# Tuning a nanobody against RNA 2',3'-cyclic phosphodiesterase

The target is RNA 2',3'-cyclic phosphodiesterase from Geomicrobium.

Target sequence: MATHYFFGIHVPKETRAMILANRELQTAILPFKKQTHPSDYHITLKFFGQLSDELRNELIQSASELANKLKPFMINVEGIETFGLRNAPRVLYVETKLNQSLAQLQTMIEDEAKRLGIAKETRPYTPHITVARRFNGQAFTLPKTQINDRLHVVDFRLYEVRPNFIPRYHTVSQFTLKG

Starting nanobody, numbered sequentially rather than by an antibody scheme: EVQLLESGGGLVQAGDSLRLSCAASGRTDSIIYVGWFRQAPGKEREFVAAIRWKARFTYYADSVKGRFTISRDNAKNTVYLQMNSLKPEDTAIYYCAANTKVDTGKVYPESNYNYWGQGTQVTVSS

Predicted structure:
């Protein structure tokens, strides 16, 4: 039984509340087998899967040093989209816009992980907040409701995945941006 | 492929210091970490210290913590083992080793190292 880890950005209460208050979005999640619990909303920066204790501790120290080099920043949370087939999507998510600051954070994380021997992701980074996954075959309509909000990124976290818990994602370490 | 050449061994008295060098050549950009192991007469080879090649994370066997320091010279592809406060129990052949494979994260088992030097003798007299 192997524990999985990832770096991610916590979704603050204001953005969580905006997502929960959107009626069309709450209807749109129903034809999915898994709805993301509101305390689990996050923006993934890099998924690692399994980590040895040594590599996990090295990542924690590297992330702490990295966070001291970056200032808090804002990102735009705009739109509702899907990954997968239009009529049978795999993932329903709230779009988050990639800006220079978020790209810098994500790139620095990739570079630090590579220095520790962890391969870089080769696909383009598409930041997003997953709200539902695993389509169940019922009819689906993409919500037309507009989302337009700003998320203040003040930290990022190392999460441990606990599949049998609610919330599923446990914060192992929190790295405050102090740059 | 990677080649490793140890140097700096010798005969010293208890309490003395000695600095071992491990010069890496070949495809050194593939190195993930370098370790030092030692084998005393009649004993199995044991882990001494390790360092990530491109990062400053270091690891030590309990028996050498506080006395030995592993470091890397970025300019020369060379790893050093500074051995202070040497004891007769430190007498051994010291081997440099490298891992260039996908990292399992563990630096202690010698089976994770796929390149080895020929070793250098360190003898500490009382």
């Amino acid at each position: 039984m192997a524990t999985h880890y990832f770096f991610g950005i916590h979704v603050p209460k204001e953005t969580r509340a905006m997502i929960l208050a959107n009626r069309e979005l709450q209807t749109a999640i129903l034809p999915f087998k898994k709805q993301t619990h509101p305390s689990d909303y996050h923006i993934t920066l890099k998924f690692f899967g399994q980590l040895s204790d040594e590599l996990r501790n090295e990542l924690i120290q590297s992330a702490s040093e990295l966070a001291n080099k970056l200032k808090p920043f804002m990102i735009n949370v705009e739109g509702i989209e899907t990954f997968g087939l239009r009529n049978a999507p795999r993932v329903l998510y709230v779009e988050t816009k990639l800006n220079q600051s978020l790209a810098q954070l994500q790139t620095m994380i990739e570079d630090e992980a590579k220095r520790l021997g962890i391969a870089k992701e080769t696909r383009p980074y598409t930041p997003h907040i997953t709200v539902a996954r695993r389509f169940n075959g019922q009819a689906f309509t993409l919500p037309k409701t507009q989302i337009n909000d700003r998320l203040h990124v003040v930290d990022f976290r190392l999460y441990e995945v606990r599949p049998n818990f609610i919330p599923r994602y446990h914060t192992v370490s929190q790295f405050t941006l102090k740059g | 492929e990677v080649q490793l050449l140890e140097s700096g061994g010798g005969l010293v008295q208890a309490g003395d210091s000695l600095r071992l060098s491990c010069a890496a050549s070949g495809r050194t950009d593939s190195i993930i970490y370098v370790g030092w192991f030692r084998q005393a007469p009649g004993k199995e080879r044991e882990f001494v210290a390790a360092i990530r090649w491109k990062a400053r994370f270091t690891y030590y066997a309990d028996s050498v913590k506080g006395r030995f320091t592993i470091s890397r010279d970025n300019a020369k592809n060379t790893v050093y083992l500074q051995m202070n406060s040497l004891k007769p129990e430190d007498t051994a052949i010291y081997y440099c080793a490298a891992n260039t494979k996908v990292d399992t994260g563990k630096v202690y088992p010698e089976s994770n190292y796929n390149y080895w030097g020929q070793g250098t003798q360190v003898t500490v007299s009382s």

All structures and outcomes here are computer predictions, and none was measured at the bench.

## CDR1 and CDR2

The first mutant combines I32N, R56K and N112S, and computed binding goes up. In CDR2, Arg56 only brushed the target's Glu65, whereas Lys56 forms a salt bridge with it. Asn32 in CDR1 stays loosely near the target's Gly117, position 112 in CDR3 remains out of contact, and the binder's Val107 now rests against the target's Glu54. The salt bridge is a plausible cause, though no change is tested alone. This mutant becomes the current lead.

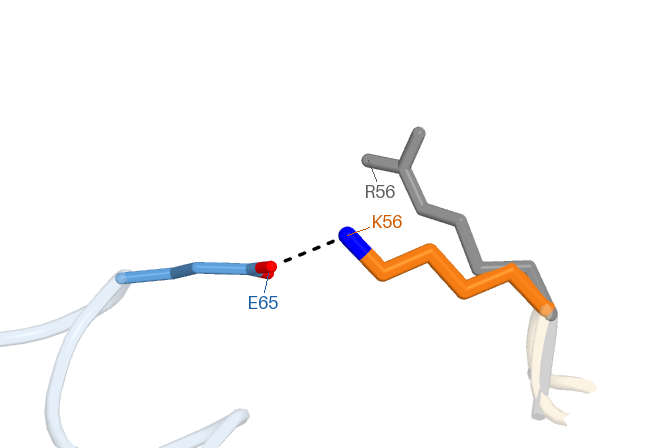
R56K beside the target's Glu65, with the old side chain gray, the new one orange and target residues blue. Only one of the repeated predictions is pictured each time, with dashes for its possible hydrogen bonds; the text goes by what most predictions agree on, which may be fewer bonds.

With Y33R in CDR1, computed binding goes up. Tyr33 had no lasting contact with the target, but the long, positively charged arginine makes a salt bridge with the target's Glu58. That glutamate already pairs with the binder's Arg52, so the gain probably comes from enclosing its negative charge more fully. Arg33 joins the lead.

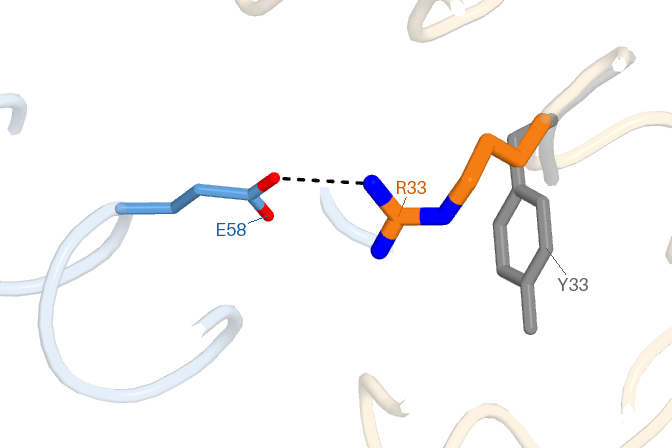
Y33R and the target's Glu58.

Y59T in CDR2 sends computed binding sharply down. Tyr59 lies against the target's Glu54 and hydrogen-bonds to Glu58, and without it the model cannot place the nanobody reliably. Threonine also has a hydroxyl, but probably lacks the reach and the broad ring to serve both glutamates. Tyr59 stays.

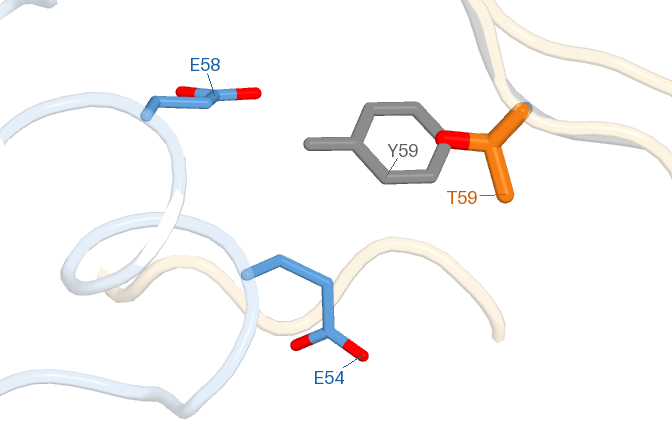
Y59T laid onto the lead's pose, with the target's Glu54 and Glu58.

## CDR3 and the target's loops

After D103N in CDR3, computed binding holds level. Asp103 only grazed the target's Leu55 and Gly117. Asn103 makes a backbone-to-backbone hydrogen bond with Gly117 and bonds to the backbone of the target's Ala119. A neutral amide suits exposed backbone because it can both donate and accept hydrogen bonds, yet the added contacts bring no clear gain, and the lead keeps Asp103.

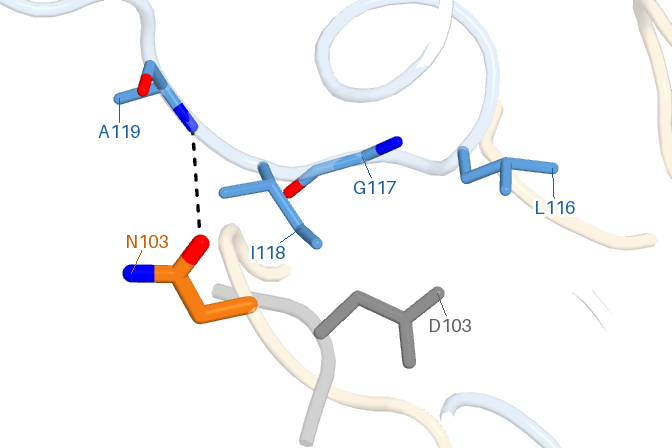
D103N next to the target's Leu116, Gly117, Ile118 and Ala119.

When A55G and T104G accompany D103N, computed binding goes down steeply. No dependable binding arrangement emerges. In the lead, Ala55 of CDR2 sits lightly by the target's Arg115 and Leu116, while Thr104 holds the target's Ser52 through backbone hydrogen bonds. Since D103N was harmless alone, suspicion falls on the glycines, which may make the loops too flexible. The mutant is dropped.

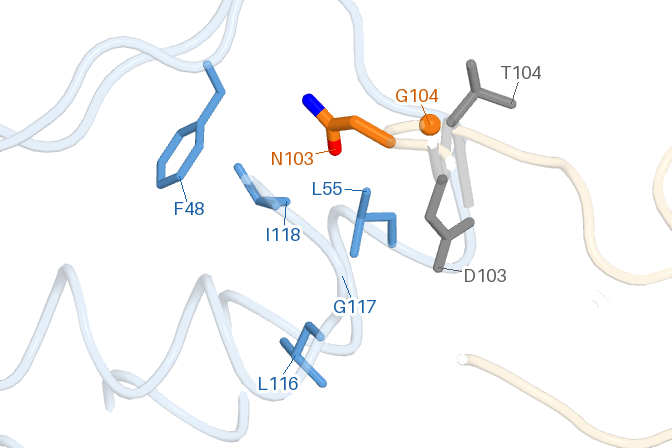
T104G and D103N laid onto the lead's pose, near the target's Phe48, Leu55 and Leu116 to Ile118.

## The aromatic positions and the middle of CDR3

The next mutant carries F57Y, Y59Q and Y108K, and computed binding goes far down. Its placement on the target becomes uncertain. The lead's Phe57 in CDR2 covers the target's Glu58, Gln61 and Leu116, while Tyr59 and CDR3's Tyr108 lean on Glu54. Lysine might seem a natural partner for a glutamate, but this mutant gives up the rings at both 59 and 108. Losing Tyr59 could be enough, as Y59T suggests. The lead is unchanged.

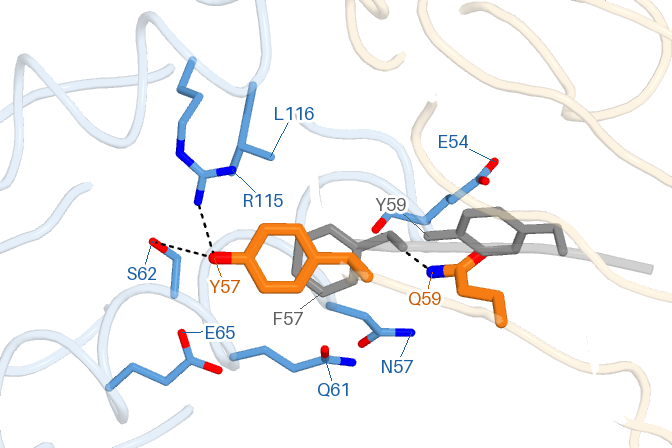
F57Y and Y59Q, with target residues including Glu54, Gln61 and Leu116.

A55W, T104Q and Y108H together take computed binding down by a wide margin. The model finds no convincing fit. Tryptophan may be too bulky where Ala55 skirts the target's Leu116, and histidine offers Glu54 a smaller ring than Tyr108 did. The lead's link from Thr104 to the target's Ser52 could also be disturbed, so this mutant cannot single out a cause. It is set aside.

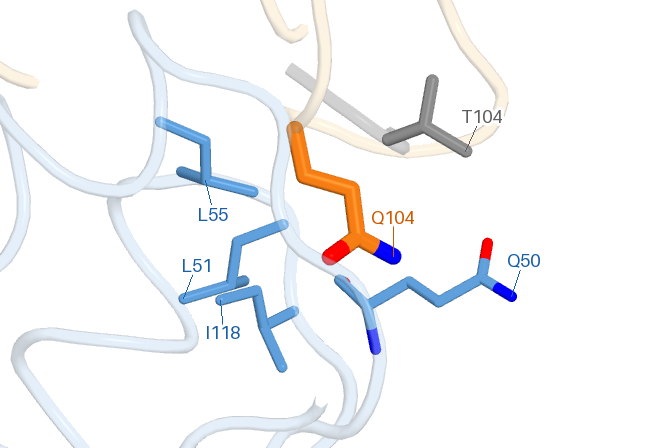
T104Q laid onto the lead's pose, near the target's Gln50, Leu51, Leu55 and Ile118.

With T104Q alone, computed binding stays about the same. Gln104 preserves the backbone bonds to the target's Ser52, and its longer side chain touches and hydrogen-bonds to the target's Gln50. This points to A55W, Y108H or the combination as the source of the previous loss. The lead retains Thr104.

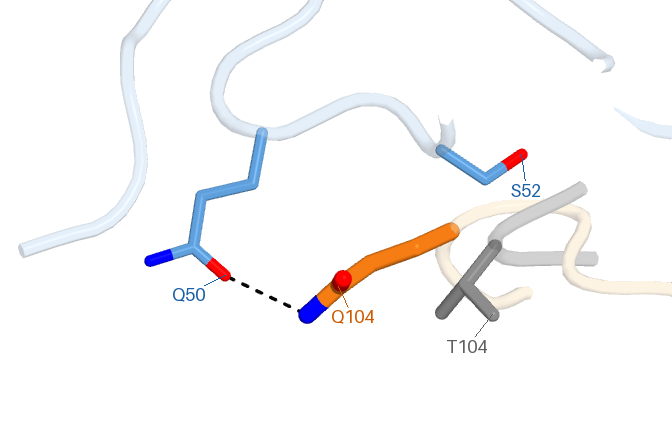
T104Q with the target's Gln50 and Ser52.

Computed binding goes down heavily for R52S, F57Y and Y108H. The nanobody has no well-defined position on the target. In the lead, Arg52 of CDR2 lies along the target's Glu58 and Leu116, forming a salt bridge with the first and a hydrogen bond to the backbone of the second. A short, neutral serine is unlikely to do all that, although the altered rings at 57 and 108 may share the blame. None of the changes is kept.

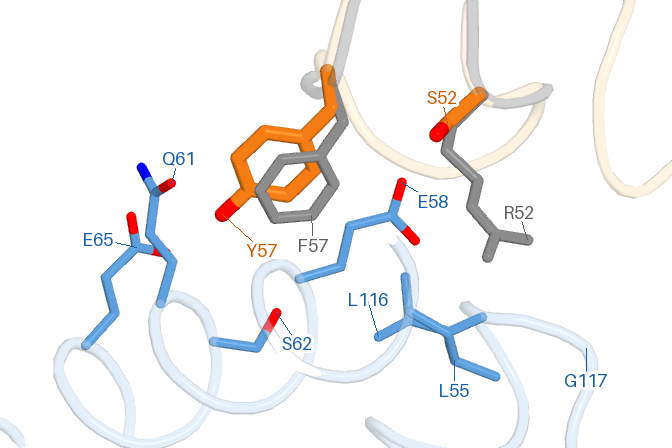
F57Y and R52S laid onto the lead's pose, with target residues including Glu58, Gln61 and Leu116.

For T104L, G105M and V107K, all in CDR3, computed binding goes a long way down. The nanobody shifts on the target. Leu104 keeps only part of the bonding to the target's Ser52, and Met105 trades Gly105's backbone bond with Ser52 for contact with the target's Gln50. Lys107 loses the contact Val107 had with Glu54, despite its complementary charge. This stretch may need compact residues at 105 and 107, and the lead stays as it is.

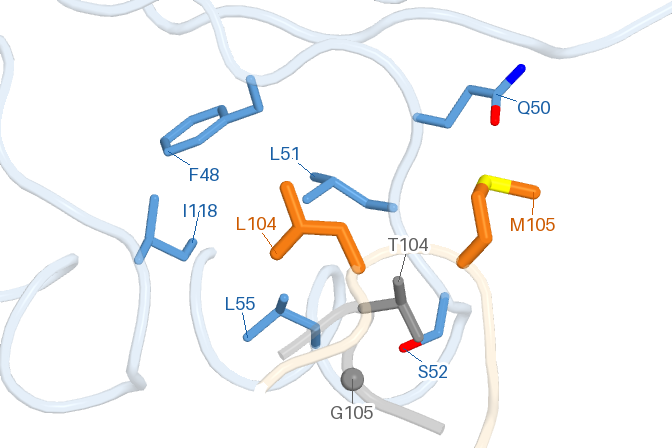
T104L and G105M, with target residues including Gln50, Ser52 and Leu55.

Combining V34M with D103N and T104Q makes computed binding go up. Asn103 again bonds to the backbone of the target's Gly117 and Ala119, and the binder's Asn32 now settles against Gly117. Gln104 has no persistent target contact this time, and neither valine nor methionine has one at position 34, beside Arg33. Each CDR3 change was neutral alone, so the gain may reflect cooperation or an indirect effect of Met34 on loop shape; the contacts do not decide it. This mutant is the new lead.

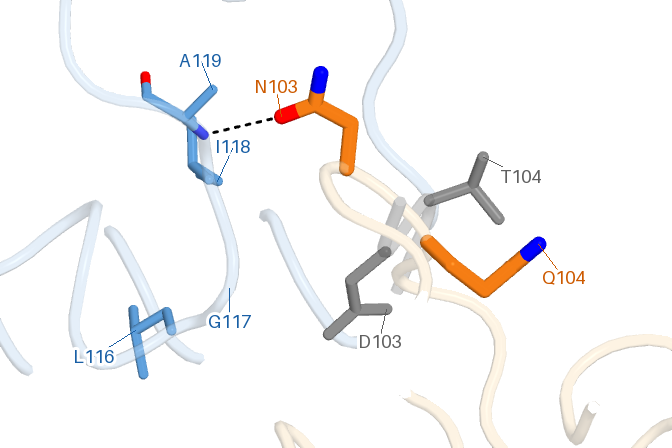
D103N and T104Q near the target's Leu116, Gly117, Ile118 and Ala119.

K106R in CDR3 drives computed binding strongly down. The model no longer settles on a trustworthy complex. Lys106 only skimmed the target's Ser52 and Glu54, and arginine keeps its charge, so the contacts do not explain the loss. Lys106 remains.

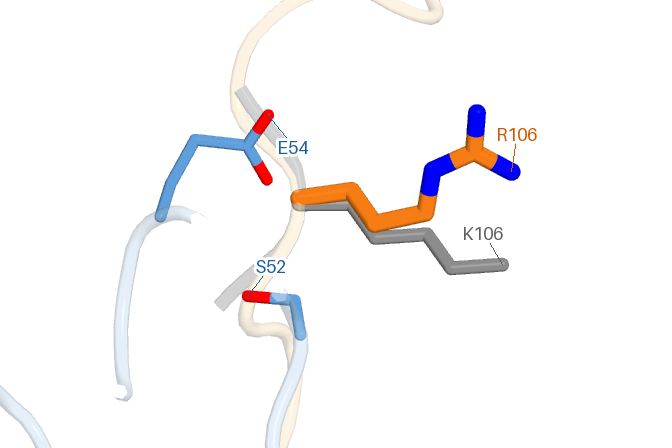
K106R laid onto the lead's pose, with the target's Ser52 and Glu54.

## Around the target's Glu58 and Gly117

With R33T, R52M and V102Y, computed binding goes down drastically. No reliable docking is found. The mutant removes both arginines that pair with the target's Glu58, and puts a large ring where CDR3's Val102 only brushed the target's Gly117 and Ala119. Lost charge pairing is the likeliest reason, though crowding could contribute. The lead is retained.

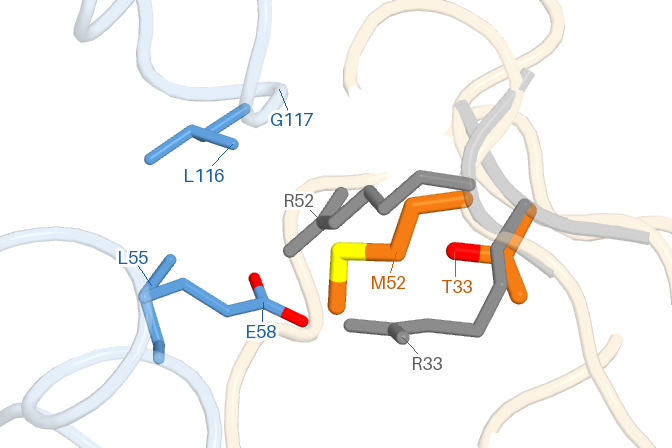
R52M and R33T laid onto the lead's pose, with the target's Leu55, Glu58, Leu116 and Gly117.

Under R52K alone, computed binding goes down a great deal. Lys52 keeps the salt bridge with the target's Glu58 and the contacts with Leu116, but no longer lies along Glu58. Elsewhere, the binder loses Arg33's salt bridge, Asn32's contact with Gly117 and Asn103's bond to Ala119. Arginine's flat, branched tip apparently organizes its neighbors in a way that charge alone cannot. Arg52 stays.

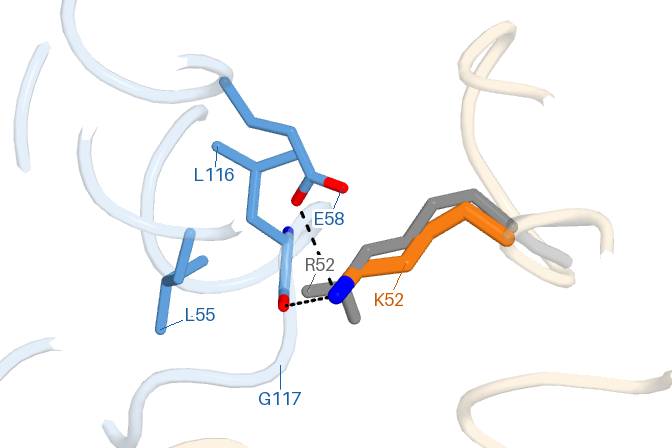
R52K with the target's Leu55, Glu58, Leu116 and Gly117.

R33Y, A55Y and N103Y bring computed binding down severely. The complex is again poorly defined. Tyr33 undoes the helpful salt bridge with the target's Glu58, Tyr103 replaces the asparagine that bonded to the Gly117 to Ala119 loop, and Tyr55 adds bulk beside Leu116. Tyr33 was compatible with the starting complex, so the other rings probably add to the damage. The mutant is not kept.

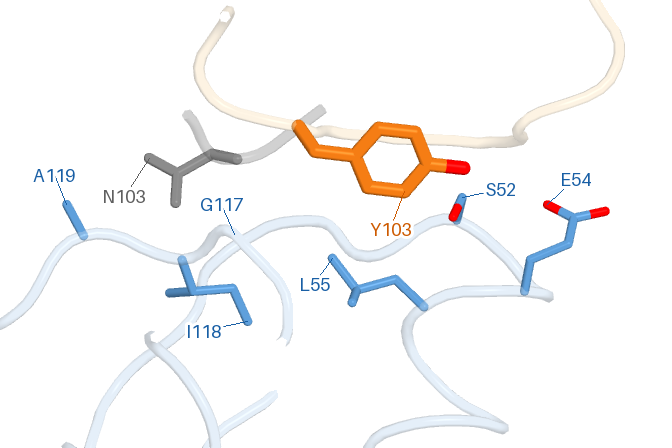
N103Y laid onto the lead's pose, with target residues including Leu55, Gly117 and Ala119.

## The interface as a whole

The best design carries I32N, Y33R, V34M, R56K, D103N, T104Q and N112S. Its computed binding is far above that of the start, although the modelled interface is only moderately certain.

Final sequence: EVQLLESGGGLVQAGDSLRLSCAASGRTDSINRMGWFRQAPGKEREFVAAIRWKAKFTYYADSVKGRFTISRDNAKNTVYLQMNSLKPEDTAIYYCAANTKVNQGKVYPESSYNYWGQGTQVTVSS

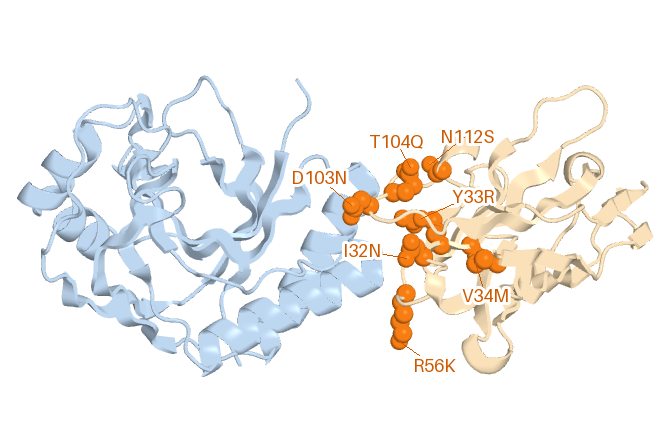
The final complex, with the target pale blue, the binder pale orange and side chains that differ from the start as orange spheres.

The predictions favor a binder built around the target's Glu58, with arginines at binder positions 33 and 52 and a hydrogen bond from Tyr59. They also favor aromatic and nonpolar cover for the nearby helical surface: Phe57 over Glu58, Gln61 and Leu116, and Tyr59, Val107 and Tyr108 against Glu54. The binder's Lys54 rests on the target's Arg115, while the early Lys56 bridge to Glu65 is not among the final contacts.

The target's loops appear to suit small or neutral polar residues, with Asn32 and Asn103 at Gly117 and Ala119, and Gly105 bonding through its backbone to Ser52. Position 104 accepts threonine or glutamine.

The predictions argue most directly against Y59T, R52K and K106R, so even swaps that preserve a hydroxyl or a charge deserve caution. Glycines at 55 and 104, large rings at 55, 102 or 103, and replacements at 57, 105, 107 or 108 also look risky, though these appear only in combinations.